Interviewer: How does a nanobody grip a stretch of β-sheet where greasy isoleucines lie among charged glutamates? That is the problem posed by this ASCH domain-containing protein from Enterococcus.

The target sequence: MEQQHPTIHTLKIETEFFKAVKERRKTFEIRKNDRNFQVGDILILEEYMNGMYLDDECEAEVIYITDYAQREGYVVLGIELH

The starting nanobody: QVQLQESGGGLVQAGGSLRLSCAASGSVVSLALTTWYRQAPGKQREWVATMFSSGNKRYASSVEGRFTLSRDNAKNTVYLQMNSLKPEDTAVYYCNLYENREHYWGQGTQVTVSS

In silico complex, binder last:
Amino acid sequence: MEQQHPTIHTLKIETEFFKAVKERRKTFEIRKNDRNFQVGDILILEEYMNGMYLDDECEAEVIYITDYAQREGYVVLGIELH
Amino acid sequence: QVQLQESGGGLVQAGGSLRLSCAASGSVVSLALTTWYRQAPGKQREWVATMFSSGNKRYASSVEGRFTLSRDNAKNTVYLQMNSLKPEDTAVYYCNLYENREHYWGQGTQVTVSS
């Protein structure tokens, strides 16, 4: 029996992309799938610039995943900002 | 440091209700990402429900419609209202708080649902 449950992933996101996500203009993340992302997983996107955390973050849910037309090992994560 | 204390567990008949509390104390800044898990004897720990810092909620399919999350920010407490309880809900229930890039866990509270 397979158990599905969300994994919480903490990811760094550069300031310009963080702003676009927070403004709900960027509804996706392109990431190397070294975390085995699954639909339903929770992303904590931590704002980061020049080697420093900026003490802001947002919470998103992975609602779609595809590797179509991506470089090997990369996925596009469709996200819903919470 | 943050400490979490679960409470509200106990013995209840099938079809009954319990309300679990997860109270945070210490240097709590906010009730950010809060998650309930449960673990029955001999089983792996299972995700139950998550409350996002926004107040949005997600539930495991096995409990959706029966369990409801809520919180009281003034008391730094998250609640899990458990209705229509089944023997399959018998487990130790744990809460987890993710805050300031750290996970904090409570000690757990036992829920036993008799048929």
């Amino acid at each position: 029996m397979e158990q599905q449950h969300p994994t919480i992933h903490t990811l760094k996101i550069e300031t310009e992309f963080f702003k676009a996500v927070k403004e709900r203009r960027k509804t996706f993340e392109i990431r190397k799938n070294d975390r085995n992302f699954q639909v339903g997983d929770i992303l904590i996107l931590e704002e980061y610039m020049n080697g420093m955390y900026l003490d802001d973050e947002c919470e998103a849910e992975v609602i779609y995943i595809t590797d179509y037309a991506q470089r090997e090992g990369y996925v596009v994560l469709g996200i819903e900002l919470h | 440091q943050v400490q979490l204390q679960e409470s509200g567990g106990g013995l209840v008949q099938a079809g009954g209700s319990l309300r679990l509390s997860c109270a945070a104390s210490g240097s709590v800044v906010s009730l950010a990402l809060t998650t309930w898990y449960r673990q029955a004897p001999g089983k792996q720990r299972e995700w139950v429900a998550t409350m996002f810092s926004s107040g949005n909620k997600r539930y495991a399919s096995s409990v959706e419609g029966r369990f409801t999350l809520s919180r009281d920010n003034a008391k730094n407490t998250v609640y899990l209202q458990m209705n229509s309880l089944k023997p399959e809900d018998t487990a130790v229930y744990y809460c987890n708080l993710y805050e300031n890039r750290e996970h904090y866990w409570g000690q757990g509270t036992q829920v036993t649902v008799s048929s």

Designer: All structures and binding effects here are computed predictions, not measurements. Numbering runs sequentially along each chain, without an antibody scheme. The nanobody's three CDR loops cover target Ile8, Ile42 and Ile44 and reach the neighbouring Glu46, Glu59 and Glu61. Each design makes replacements in the template, the best sequence so far.

Interviewer: Compared with the start, does A32S+F52L+H103V improve binding?

Designer: No, predicted binding declines sharply, and no reliable pose emerges. In the template, CDR2's Phe52 rests against target Ile42, Glu59 and His82, while binder Ala32 and His103 only graze the surface. That makes Phe52 the suspect, without proving it.

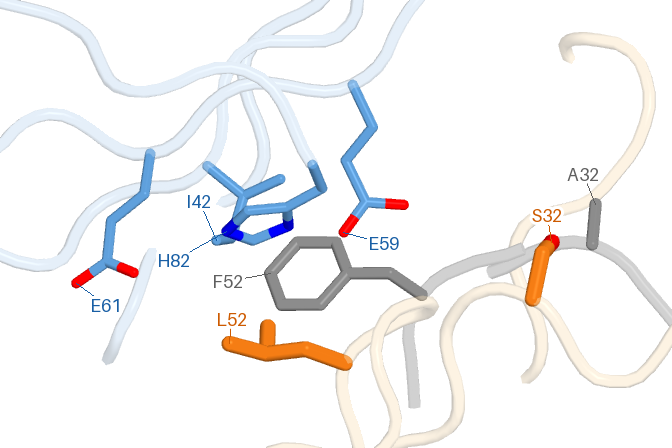
F52L and A32S near target Ile42, Glu59 and His82, with old side chains gray, new ones orange and target residues blue. These views use one predicted model apiece and draw its polar contacts as dashes; the text follows the consensus of the predictions, so the two can differ.

Interviewer: What would you expect from L33M+K57T?

Designer: Expect much stronger binding. In CDR1, Leu33 meets target Ile8, whereas the longer, flexible Met33 also reaches Ile44 and Glu59. Binder position 57 makes no lasting contact either way, so methionine is the likelier cause, though other contacts shift too. This becomes the template.

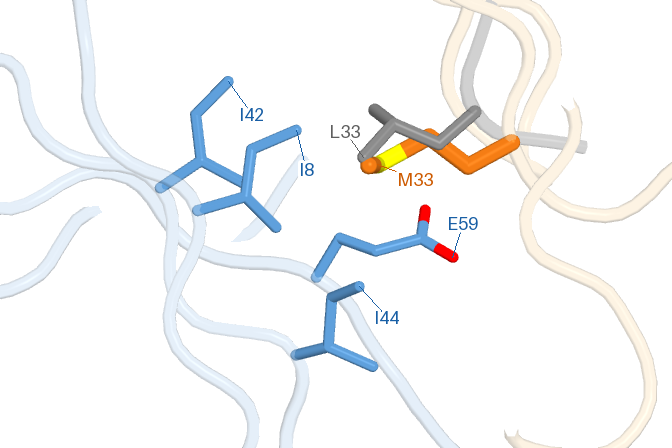
L33M beside target Ile8, Ile42, Ile44 and Glu59.

Interviewer: Is F52L+R101P a gain-of-binding variant?

Designer: No, it is predicted to lose heavily and cannot be placed with confidence. Besides the Phe52 ring, it removes CDR3's Arg101, which lies against target Glu46 and Tyr53. Proline may also distort the loop.

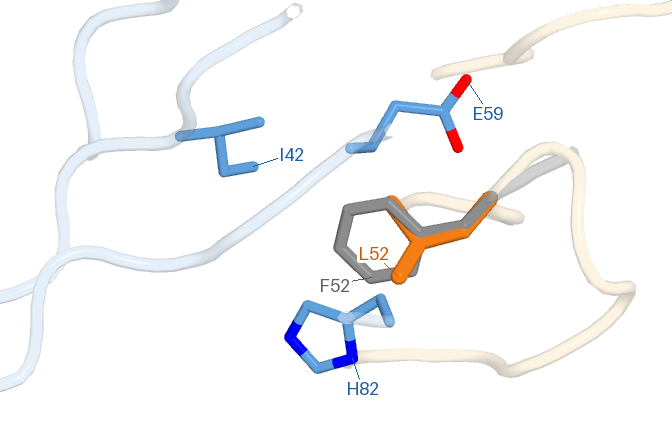
F52L laid onto the template's pose, with target Ile42, Glu59 and His82.

Interviewer: Does F52M+S53R improve on the template?

Designer: No, modelled binding falls steeply and the nanobody sits differently. Met52 keeps none of the ring's contacts. Ser53 hydrogen-bonds to target Glu59 through both backbone and side chain, but Arg53 merely brushes target Glu57.

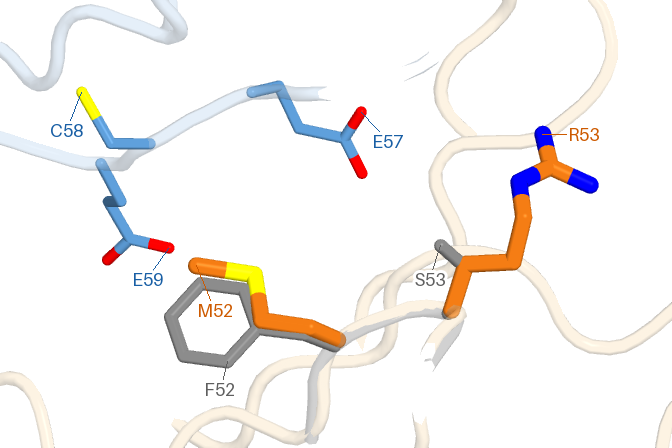
F52M+S53R near target Glu57, Cys58 and Glu59, with the old binder laid onto the new pose.

Interviewer: What should happen with M33L+F52W+S53T?

Designer: Expect far weaker binding. Trp52 spreads onto target Ala60 and Glu61, and Thr53 keeps serine's hydrogen bonds. However, Leu33 trades target Ile44 and Glu59 for Ile42, and binder Tyr98 loses a hydrogen bond to target Glu46. The bigger ring's extra contacts apparently cannot compensate.

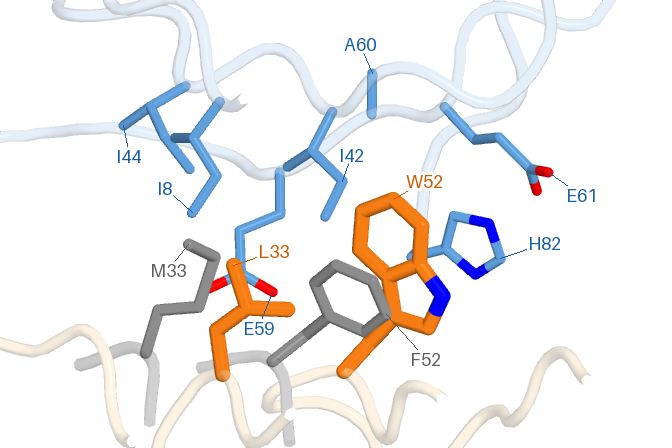
F52W and M33L among target Ile8, Ile42, Ile44, Glu59 and His82.

Interviewer: Should H103F count as a gain?

Designer: No, the predicted loss is large. In CDR3, His103 skims target Ile8, while Phe103 settles against target Thr10. These contacts do not explain the drop.

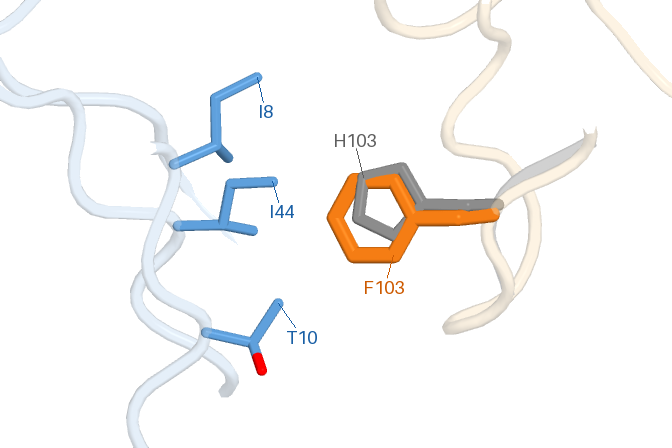
H103F beside target Ile8, Thr10 and Ile44.

Interviewer: Does the E99Y version bind better?

Designer: Yes, predicted binding improves, and it becomes the template. Neither side chain at this CDR3 position steadily touches the target. Elsewhere, binder Thr50 gains contact with target Ile42, and binder Trp47 loses a hydrogen bond to target His5. The effect seems indirect, perhaps from shedding negative charge near an acidic surface.

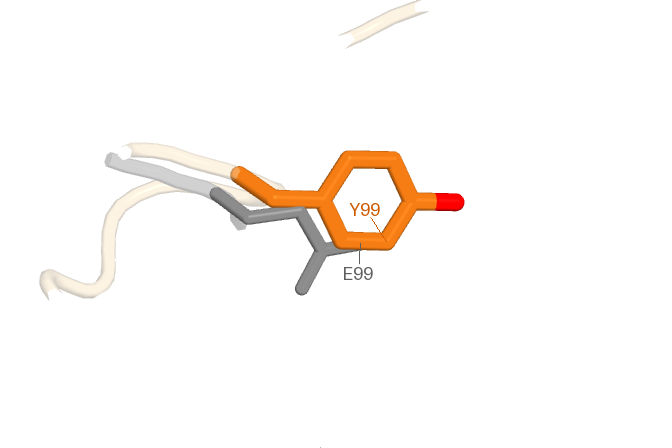
E99Y, with no target residue close enough to draw.

Interviewer: What do you expect of S53H+Y98W?

Designer: Expect much weaker binding, with no dependable pose. Ser53 bonds to target Glu59, while CDR3's Tyr98 leans on target Ile44 and bonds to Glu46. Both replacements are bulkier and may spoil that geometry.

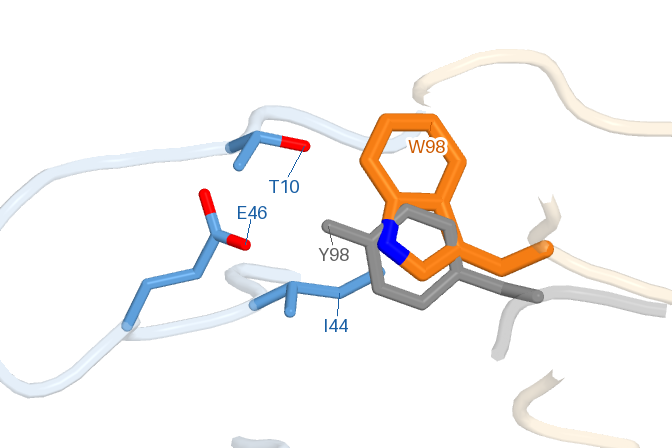
Y98W near target Thr10, Ile44 and Glu46.

Interviewer: Does F52N+S54G+R101H gain binding?

Designer: No, it loses badly in the prediction, and its placement is uncertain. It alters the Phe52 and Arg101 side chains that lie against the target, along with Ser54, which hydrogen-bonds to the backbone of target His82. Any could matter.

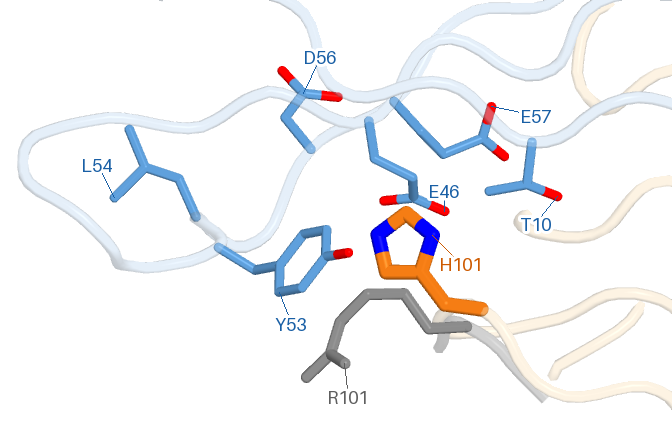
R101H laid onto the template's pose, near target Glu46, Tyr53 and Glu57.

Interviewer: Against the template, does S53T+R58M+H103F improve binding?

Designer: Yes, computed binding improves, and all three carry forward. Thr53 retains the bonds to target Glu59. In CDR2, Met58 gives up arginine's salt bridge to target Glu61 but still touches it and adds Ile42. Phe103 covers target Ile8, Thr10 and Ile44, where histidine has no stable contact. Since H103F alone fares poorly in an earlier template, its value seems to depend on the surrounding sequence.

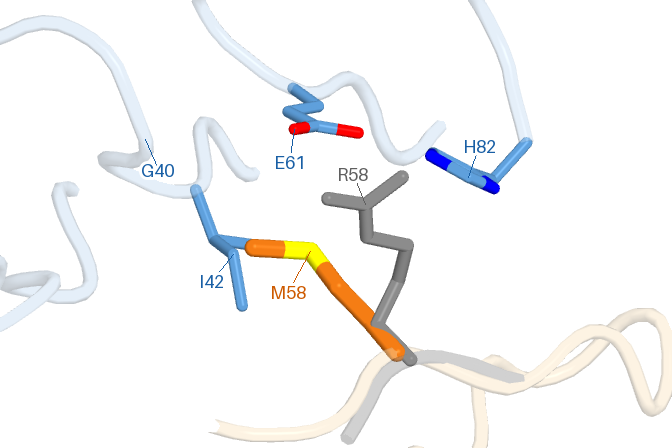
R58M beside target Gly40, Ile42, Glu61 and His82.

Interviewer: What would M33F+T53I+R101H do?

Designer: Expect a steep loss, with no convincing complex. Met33 now touches all three target isoleucines, in a space a rigid ring may not fit. Ile53 lacks the hydroxyl that bonds to target Glu59, and His101 lacks arginine's reach.

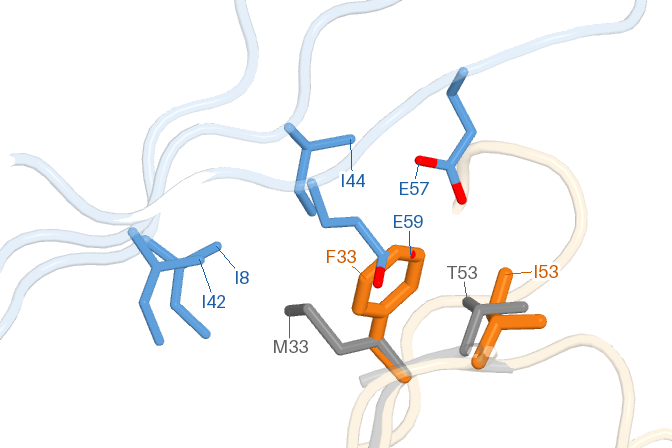
M33F and T53I laid onto the template's pose, with target Ile8, Ile42, Ile44 and Glu59.

Interviewer: Is F52L alone a gain?

Designer: No, predicted binding drops greatly, and this single replacement leaves the pose unresolved. Leucine is hydrophobic too, so the patch formed by target Ile42, Glu59 and His82 probably needs phenylalanine's broad, flat shape.

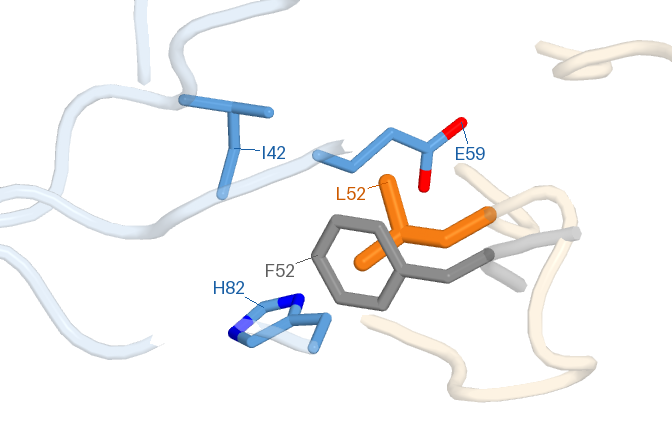
F52L beside target Ile42, Glu59 and His82.

Interviewer: Does S54D+N56D+F103E bind better than the template?

Designer: No, modelled binding declines severely. Asp54 moves against target His82 and Asp56 still only grazes it, but Glu103 abandons the ring's contacts, and binder Met58 leaves target Glu61. The acidic target plausibly repels the added carboxylates.

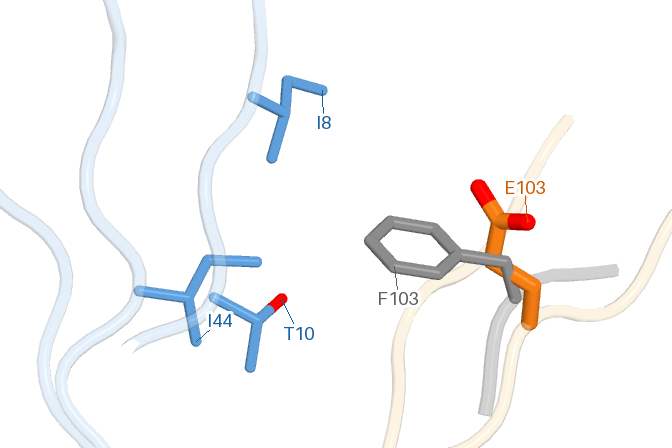
F103E near target Ile8, Thr10 and Ile44.

Interviewer: What is your expectation for T53R+Y98A?

Designer: Expect far weaker binding and no trustworthy pose. The hydroxyls serving target Glu59 and Glu46 both disappear, as does the ring over Ile44. Arginine's positive charge does not appear to make up for them.

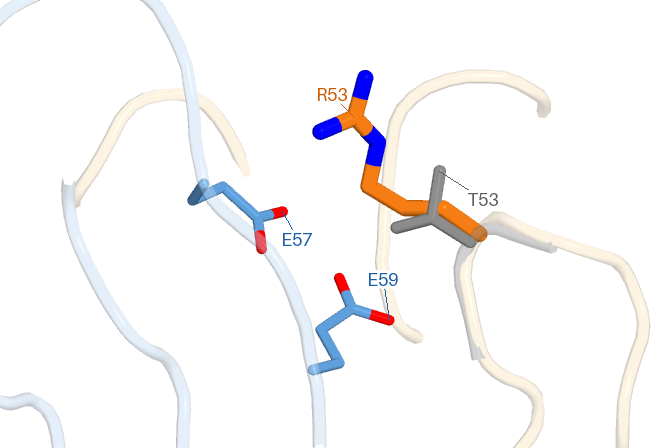
T53R laid onto the template's pose, near target Glu57 and Glu59.

Interviewer: Should S54L+N56T+F103I be considered a gain?

Designer: No, it is predicted to lose binding. Leu54 and Thr56 turn glancing contacts with target His82 into packing and a hydrogen bond, but Ile103 loses hold of target Ile8, Thr10 and Ile44. That loss probably outweighs the additions.

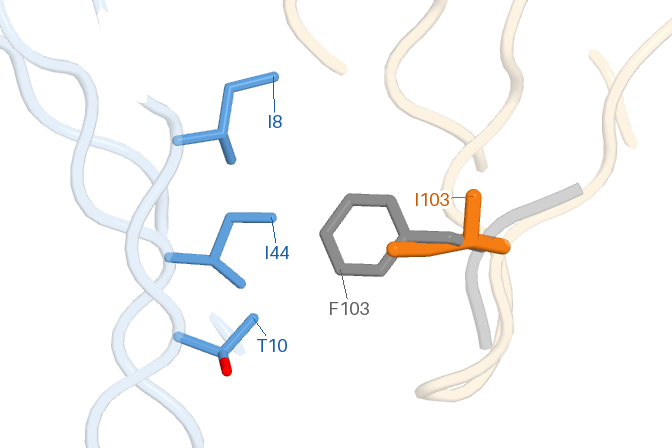
F103I near target Ile8, Thr10 and Ile44.

Interviewer: Is binding improved with T53I+S54T+Y98F?

Designer: No, computed binding is far lower, with no settled pose. Ile53 and Phe98 roughly preserve shape but lack the hydroxyls for target Glu59 and Glu46, suggesting that one or both bonds matter. Binder Ser54 has little contact to lose.

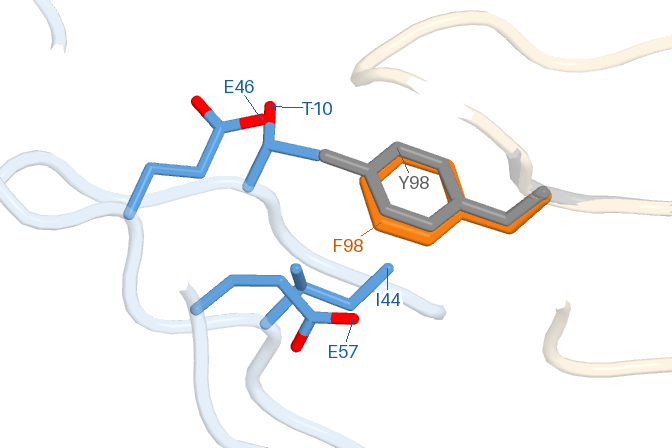
Y98F laid onto the template's pose, with target Thr10, Ile44, Glu46 and Glu57.

Interviewer: What would you expect with S54G+Y98R?

Designer: Expect roughly unchanged binding, so the template stays. Arg98 still lies on target Ile44 and exchanges tyrosine's hydrogen bond for salt bridges to target Glu46 and Glu57. Gly54 sheds a faint contact, binder Asn56 engages target His82, and binder Arg101 stops resting on target Glu46. The changes may cancel.

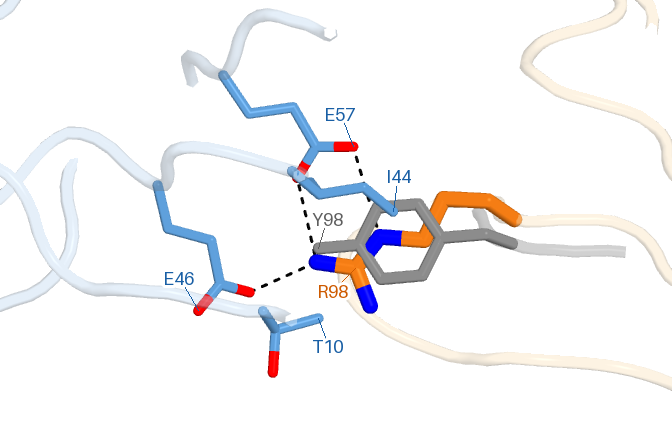
Y98R among target Thr10, Ile44, Glu46 and Glu57.

Interviewer: Is Y98D+F103Y a gain-of-binding variant?

Designer: No, the predicted loss is large, and the docking is uncertain. Asp98 removes the ring from target Ile44 and would put negative charge near Glu46. Tyr103 adds a hydroxyl where phenylalanine covers a mostly nonpolar patch. Their effects cannot be separated.

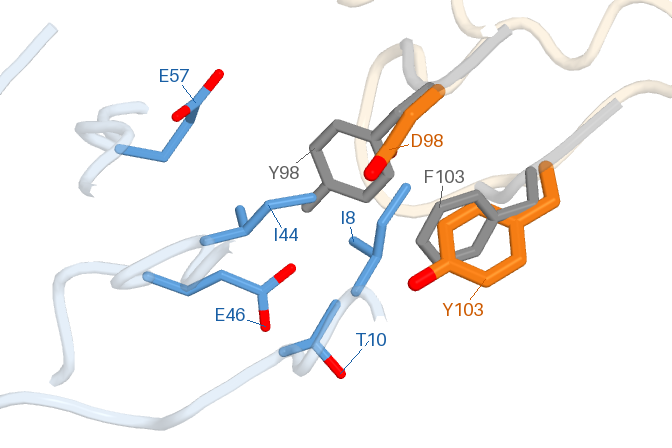
F103Y and Y98D laid onto the template's pose, with target Ile8, Thr10, Ile44 and Glu46.

Interviewer: Which design comes out best overall?

Designer: The one carrying L33M+S53T+K57T+R58M+E99Y+H103F. It has a confidently modelled interface and is predicted to bind far better than the start.

Its sequence: QVQLQESGGGLVQAGGSLRLSCAASGSVVSLAMTTWYRQAPGKQREWVATMFTSGNTMYASSVEGRFTLSRDNAKNTVYLQMNSLKPEDTAVYYCNLYYNREFYWGQGTQVTVSS

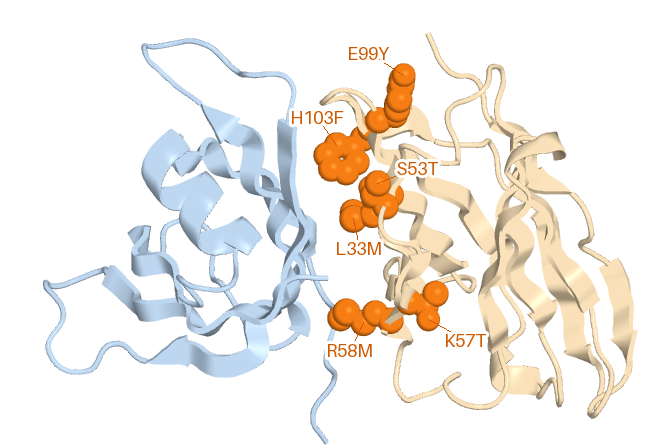
The whole final complex, with the target pale blue, the binder pale orange and side chains that differ from the start as orange spheres.

Interviewer: What does this target want from a binder?

Designer: The predictions favor well-fitted nonpolar cover over target Ile8, Ile42 and Ile44, supplied here by flexible Met33 and Met58, the Phe52 ring and, in a suitable background, Phe103. They favor polar partners for the glutamates: serine or threonine at binder position 53 for target Glu59, tyrosine or possibly arginine at 98 for target Glu46, and Arg101 against target Glu46 and Tyr53.

The clearest thing to avoid is trading Phe52 for leucine. Less certainly, because these replacements come in combinations, the predictions also disfavor other substitutes for Phe52, bulky side chains without a hydroxyl at binder position 53, and new negative charges facing this acidic sheet.